# Edits to a minibinder against the endodeoxyribonuclease RusA

The target was the crossover junction endodeoxyribonuclease RusA from Alphaproteobacteria, or possibly one domain of it.

Target sequence: MKTIVMPFPPSSLSGHAKGHWRAKAAETRQWRDHAWMAALEAGARKARLGDGDIVLRVRFVPPNHRSDRTNFPNRMKPIFDGIADALKVNDRRFLPKYEFAESEKPGRVEITIGALA

Starting binder, 92 residues: SLEFAKNIEEAFNEKIKEFEGELKALLKHMKKNPPSKEDEAAAKKLKKNIKLYKKEVKKLLKEFHKYAKQEDEAGMRAVMKEHKSLFAFVVQ

Backbone model:
Amino acid sequence: MKTIVMPFPPSSLSGHAKGHWRAKAAETRQWRDHAWMAALEAGARKARLGDGDIVLRVRFVPPNHRSDRTNFPNRMKPIFDGIADALKVNDRRFLPKYEFAESEKPGRVEITIGALA
Amino acid sequence: SLEFAKNIEEAFNEKIKEFEGELKALLKHMKKNPPSKEDEAAAKKLKKNIKLYKKEVKKLLKEFHKYAKQEDEAGMRAVMKEHKSLFAFVVQ
Repeated sequence: MKTIVMPFPPSSLSGHAKGHWRAKAAETRQWRDHAWMAALEAGARKARLGDGDIVLRVRFVPPNHRSDRTNFPNRMKPIFDGIADALKVNDRRFLPKYEFAESEKPGRVEITIGALA
Repeated sequence: SLEFAKNIEEAFNEKIKEFEGELKALLKHMKKNPPSKEDEAAAKKLKKNIKLYKKEVKKLLKEFHKYAKQEDEAGMRAVMKEHKSLFAFVVQ
């Protein structure tokens, strides 16, 4: 399966922003469906995953250095949901391992499934 | 190429069926309860979004078929990459 590449997730995907729940729900669905399509592009329906934990190597390439790196994982839930949809698995099987790269313009997040390369 | 194209087509058909199921459930709820303005707006928006999604899926699969006949998997992947942001807008 190829590496899944997504635009860098915005801070609006994290936290518990009240007063904007409909806008947040729409954005969350949008990122979930985008991740679902990116995973299909990467070959998710050809994957042979077995029954155990699914290791997800998540490499953050932020567009700048303004945000705290420890906040980046909090933005990933919609993306993981979309990947789980594409793989036809429960996301409880996901074991994410996070890596933090230097910034690039435009930013991205890279998700690689399986054993260490 | 043809197996990849089949897998992608099946995935999009499953997603469309999911959206249609959501609309059906909402319409059923509205028949059993006096519909609110929010329910009516949500049903109208979801109906429009399903139509747009189907239209964009047809367009994507047509390009897929073109590249699948050429056995060009790189071209097929490029088509999906090009359409990712459009689907995000359509579903919104």

The site lay mainly along one target helix and the loop after it. The helix presented nonpolar Trp36, Met37 and Leu40 between charged Arg29, Asp33 and Glu41, and the loop carried Arg45 and Lys46. The binder faced this surface with helices 1 and 3.

All structures and effects described here came from computational prediction, not from measurement. Each step edited the best binder so far, called the parent sequence, and was compared with it.

Step 1. E73D shortened the binder's Glu73, in helix 3, which formed a salt bridge with target Lys46. Against the parent sequence, the edit was predicted to leave a far poorer binder and was dropped. No reliable binding arrangement emerged. Since the charge was unchanged, the bridge probably needed the reach of glutamate.

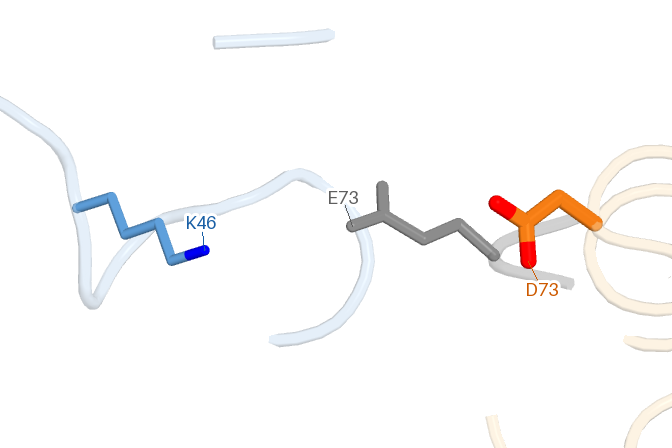
E73D near target Lys46, with the old side chain gray, the new one orange and target residues blue. Only one of the repeated predictions is pictured each time, with dashes for its possible hydrogen bonds; the description keeps to bonds found in a majority of the models.

Step 2. F19L replaced Phe19 in binder helix 1, which only grazed target Arg29 and Asp33. The prediction was a far worse binder, and Phe19 stayed. The variant could not be placed with confidence. Such light contacts did not explain the loss, although the ring may have supported the binder's own packing.

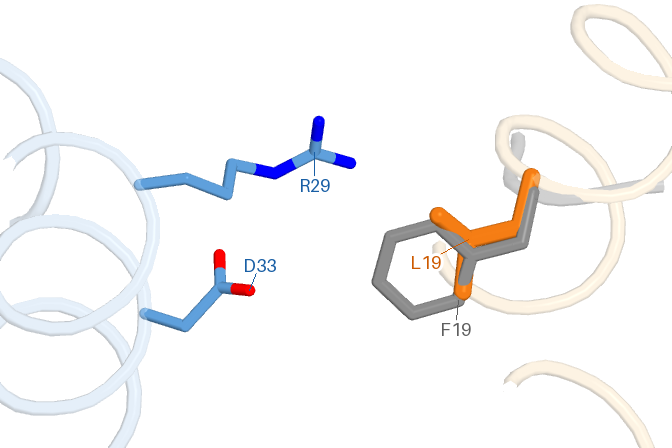
F19L, overlaid on the parent pose, near target Arg29 and Asp33.

Step 3. E18Q/K84E changed two salt-bridging binder residues: Glu18 in helix 1, paired with target Arg29, and Lys84 in helix 3, paired with target Glu41. Modelling suggested poorer binding, and neither edit was kept. The geometry of the complex became uncertain. Neutralizing one bridge or placing an acid near Glu41 could each have been responsible.

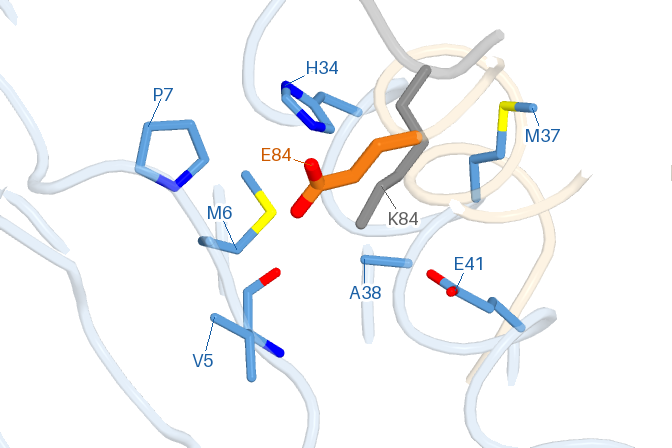
K84E, overlaid on the parent pose, with target residues including His34, Met37 and Glu41.

Step 4. K81R exchanged one basic residue for another in binder helix 3, where Lys81 scarcely reached target Glu41. The edit was predicted to give a better binder than the parent sequence and was carried forward. Arg81 lay against Glu41 and formed a salt bridge with it, probably because its longer side chain and broad guanidinium group closed the gap.

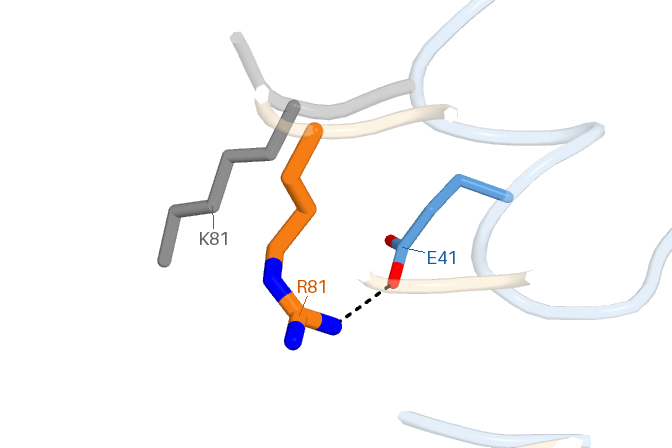
K81R beside target Glu41.

Step 5. N7Q lengthened Asn7 in binder helix 1, which rested on target Arg45. The computed result was a better binder, and Gln7 was retained. It kept that packing and hydrogen-bonded to the Arg45 backbone, while binder Lys15 came near the like-charged target Arg29. The extra methylene may have improved the fit against the loop.

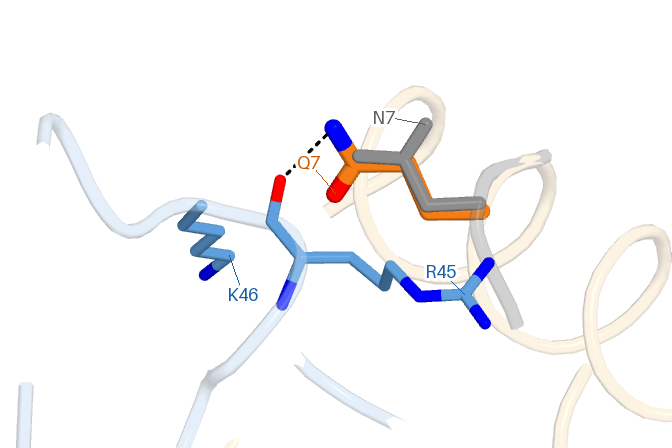
N7Q beside target Arg45 and Lys46.

Step 6. F4W/M80L altered Phe4 in binder helix 1, which touched target Lys46, and Met80 in helix 3, which covered target Met37, Leu40 and Glu41. Modelling suggested better binding, and both edits entered the parent sequence. Trp4 packed against Gly43 and Lys46 and hydrogen-bonded to the backbone of target Ala44, while Leu80 kept Leu40 and Glu41. Binder Ala11 also reached target Arg45, and Lys15 left the vicinity of target Arg29. The indole offered more surface and a donor that phenylalanine lacks, but neither edit was tested alone.

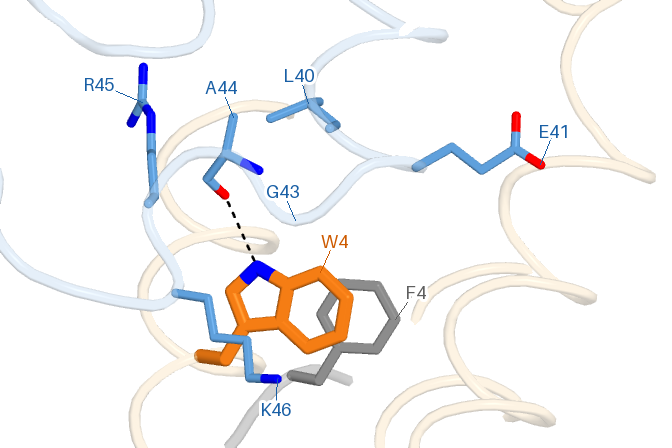
F4W beside target Gly43, Ala44, Arg45 and Lys46.

Step 7. R81H replaced the binder's Arg81, the salt-bridge partner of target Glu41. Against the parent sequence, binding was predicted to be about unchanged, so Arg81 remained. His81 packed against Glu41 and hydrogen-bonded to it. Binder Leu80 shifted from target Leu40 to Met37, and Ala11 lost target Arg45. Close polar contact with Glu41 seemed to matter more than a full positive charge.

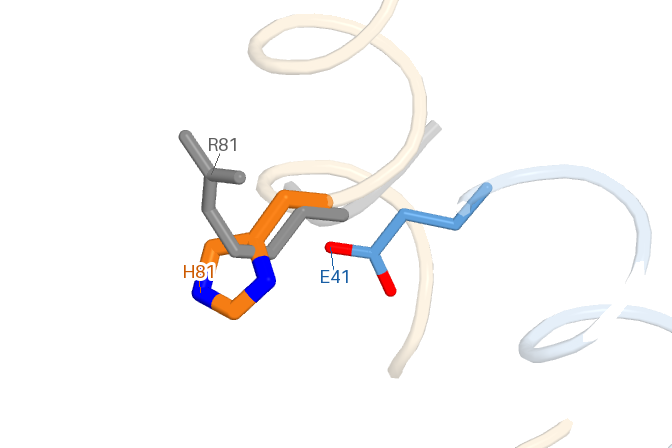
R81H beside target Glu41.

Step 8. E22D/L80A shortened Glu22 in binder helix 1, which bridged to target Arg29, and Leu80 in helix 3, which sat on target Leu40 and Glu41. The prediction was a far worse binder, and the pair was discarded. No dependable model of the complex resulted. Alanine may have left a gap in the nonpolar center, aspartate may have fallen short of Arg29, or both.

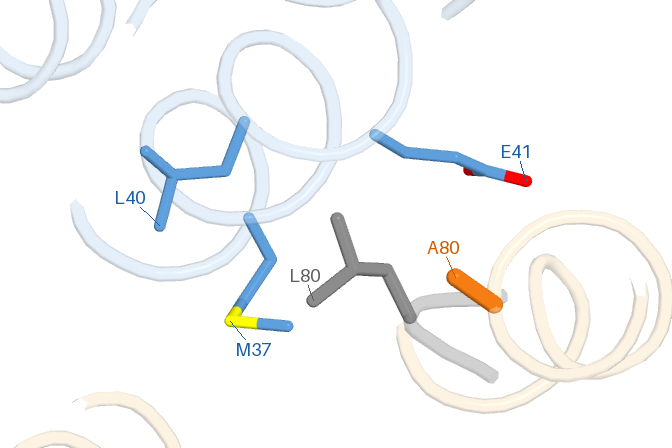
L80A beside target Met37, Leu40 and Glu41.

Step 9. A11T/E14S edited binder helix 1, where Ala11 lay against target Leu40 and Arg45, and Glu14 formed salt bridges with target Arg45 and Lys88. Modelling suggested much poorer binding, and the parent sequence stood. The binder's position became uncertain. Serine could not supply the lost charge, and branched threonine may have crowded a close fit, but their contributions were not separated.

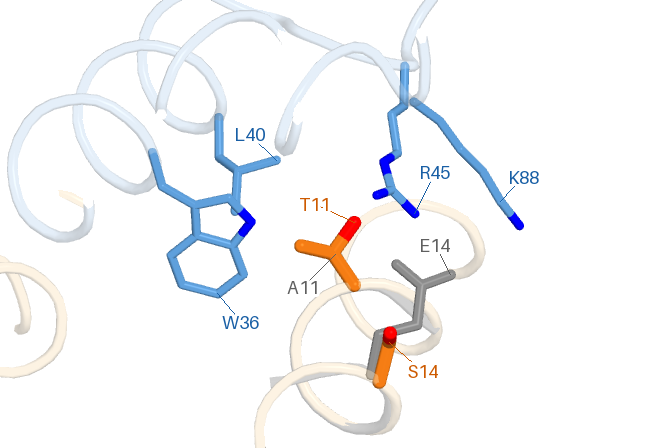
A11T/E14S, overlaid on the parent pose, near target Trp36, Leu40, Arg45 and Lys88.

Step 10. V91M enlarged Val91, in the binder's terminal loop, which brushed target Arg29. The edit was predicted to leave an essentially unchanged binder and was not adopted. Met91 made the same marginal contact, suggesting that extra length found little to engage at this edge of the site.

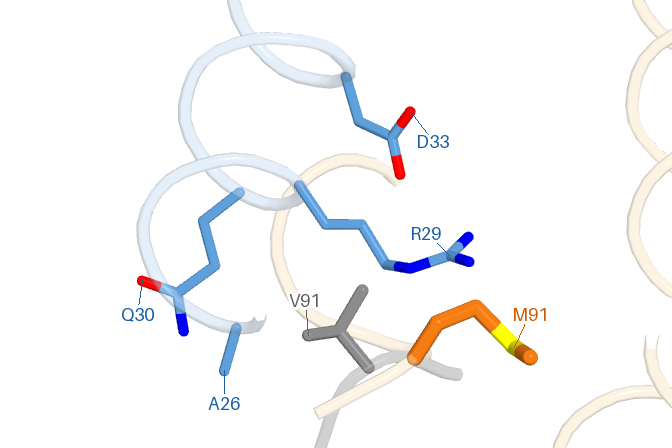
V91M near target Ala26, Arg29, Gln30 and Asp33.

Step 11. W4Y replaced the binder's Trp4, which contacted target Gly43, Lys46 and the Ala44 backbone. The computed result was no clear change in binding, and Trp4 stayed. Tyr4 lacked the hydrogen bond but packed against target Arg45 and Lys46. Binder Ile8 took over from Ala11 in touching Arg45, and Leu80 reached target Met37. The loop apparently accommodated either polar aromatic ring, with new packing perhaps offsetting the lost bond.

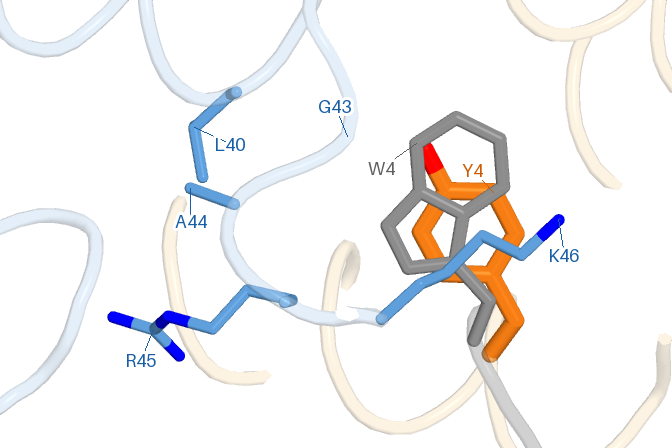
W4Y beside target Gly43, Ala44, Arg45 and Lys46.

Step 12. I8L/L80A changed two binder residues that met at target Leu40: Ile8 in helix 1 and Leu80 in helix 3, which also touched target Glu41. Modelling suggested far poorer binding, and both edits were rejected. No well-defined complex was obtained. L80A was shared with step 8, which pointed to lost nonpolar bulk as a cause, although the altered branching at position 8 could also have mattered.

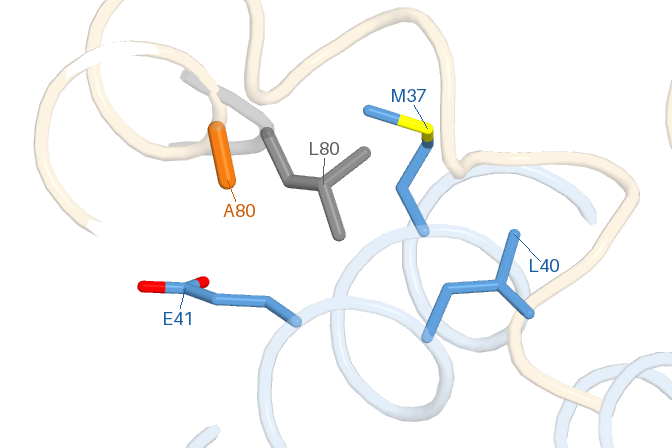
L80A, overlaid on the parent pose, beside target Met37, Leu40 and Glu41.

Step 13. Q7S/I8E replaced neighbors in binder helix 1, Gln7 on target Arg45 and Ile8 on target Leu40. Against the parent sequence, the pair was predicted to leave a much poorer binder and was dropped. The variant had no trustworthy placement. Pressing a carboxylate against leucine would cost hydration without supplying a partner, a plausible cause, though serine may also have lost the Arg45 contact.

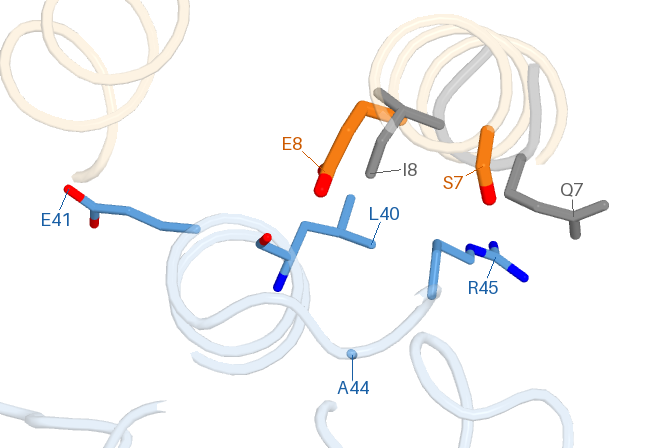
Q7S/I8E near target Leu40, Glu41, Ala44 and Arg45.

Step 14. F19Y/F87A added a hydroxyl to Phe19 in binder helix 1, by then resting on target Arg29, and truncated Phe87 in helix 3, which lay on target Trp36 and Met37. The prediction was a better binder, and both edits were carried forward. Tyr19 kept Arg29 and hydrogen-bonded to target Asp33, while Ala87 sat against target Asp33 and His34. Binder Leu80 gained the Met37 contact as Lys84 lost it, Val91 reached target Ala26, and Lys15 again neared Arg29. The new hydrogen bond, a closer seating of helix 3, or both may have helped.

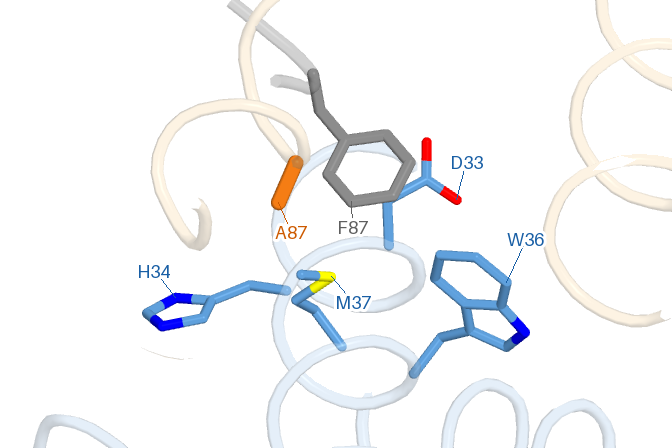
F87A beside target Asp33, His34, Trp36 and Met37.

Step 15. Q7L put a nonpolar residue in place of the binder's Gln7, which leaned on target Arg45. Modelling suggested roughly unchanged binding, and Gln7 remained. Leu7 preserved that packing. Binder Trp4 lost target Gly43 and Ala44, and Ala11 lost Arg45, while helix 3 gained contacts with target Gln30, His34 and Glu41. Position 7 thus appeared to depend more on packing than on an amide.

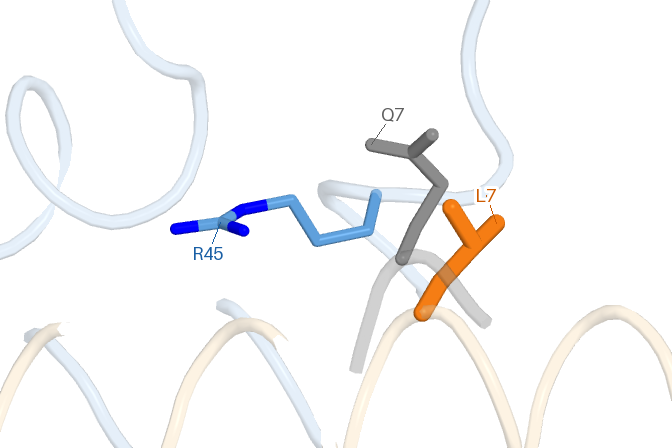
Q7L beside target Arg45.

Step 16. E10L/F12Q edited binder helix 1, where Glu10 lightly touched target Arg45 and Lys88, and Phe12 packed against target Trp36 and Met37. The computed result was a far worse binder, and neither edit was kept. The binding mode could not be established. Polar glutamine was probably a poor substitute on this hydrophobic patch, but removing an acid near two basic residues may have added to the loss.

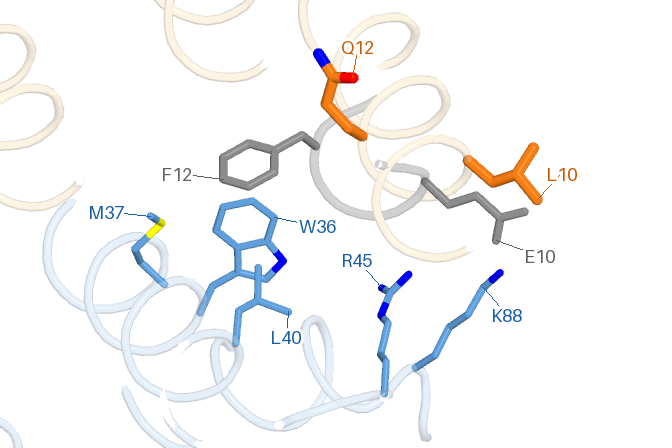
E10L/F12Q, overlaid on the parent pose, near target Trp36, Met37, Leu40, Arg45 and Lys88.

Step 17. E22S/L60K replaced the binder's Glu22, salt-bridged to target Arg29, and Leu60 in helix 2, which hardly met target Met37. Modelling suggested poorer binding, and the parent sequence was retained. Neither new residue held a consistent target contact, and binder Ala11, Tyr19 and Ala87 lost packing on target Arg45, Arg29 and His34, respectively. Gains elsewhere, including salt bridges from binder Lys15 and Asp39 to target Asp85 and Arg22, did not compensate. A looser hold on Arg29 was one possible cause, and disturbance of the binder's fold by Lys60 another.

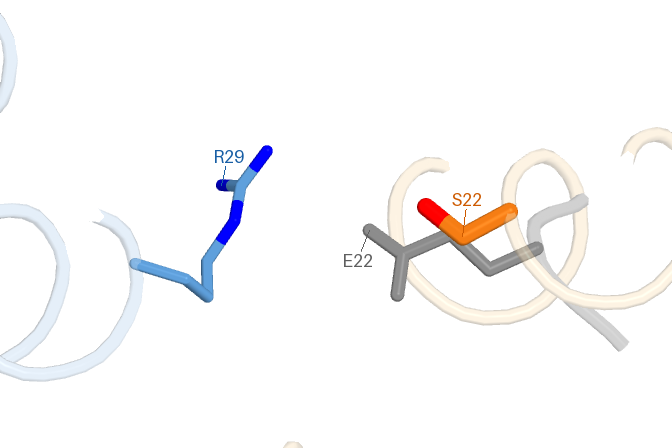
E22S near target Arg29.

The best design overall came from step 14 and carried F4W/N7Q/F19Y/M80L/K81R/F87A. It was predicted to bind far better than the starting design, with a confidently modelled interface.

Final binder: SLEWAKQIEEAFNEKIKEYEGELKALLKHMKKNPPSKEDEAAAKKLKKNIKLYKKEVKKLLKEFHKYAKQEDEAGMRAVLREHKSLAAFVVQ

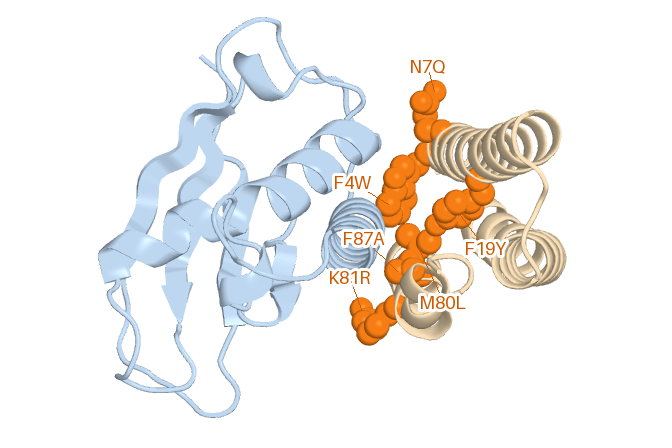
The final complex, with the target pale blue, the binder pale orange and side chains that differ from the start as orange spheres.

Taken together, the predictions favored a nonpolar center, with binder Ile8, Ala11, Phe12 and Leu80 covering target Trp36, Met37 and Leu40. Around it they favored glutamates facing the target's basic residues: Glu14 for Arg45 and Lys88, Glu18 and Glu22 for Arg29, and Glu73 for Lys46. The target loop suited tryptophan or tyrosine at binder position 4 and glutamine or leucine at 7, while target Glu41 suited arginine or histidine at 81. Near target Asp33, tyrosine at 19 was favored together with alanine at 87.

The predictions argued most directly against shortening binder Glu73 or exchanging the ring at 19 for leucine. On the weaker evidence of paired edits, they also disfavored shrinking Leu80, putting polar side chains in the nonpolar center, and shortening, neutralizing or reversing the other charges that formed salt bridges at binder positions 14, 18, 22 and 84.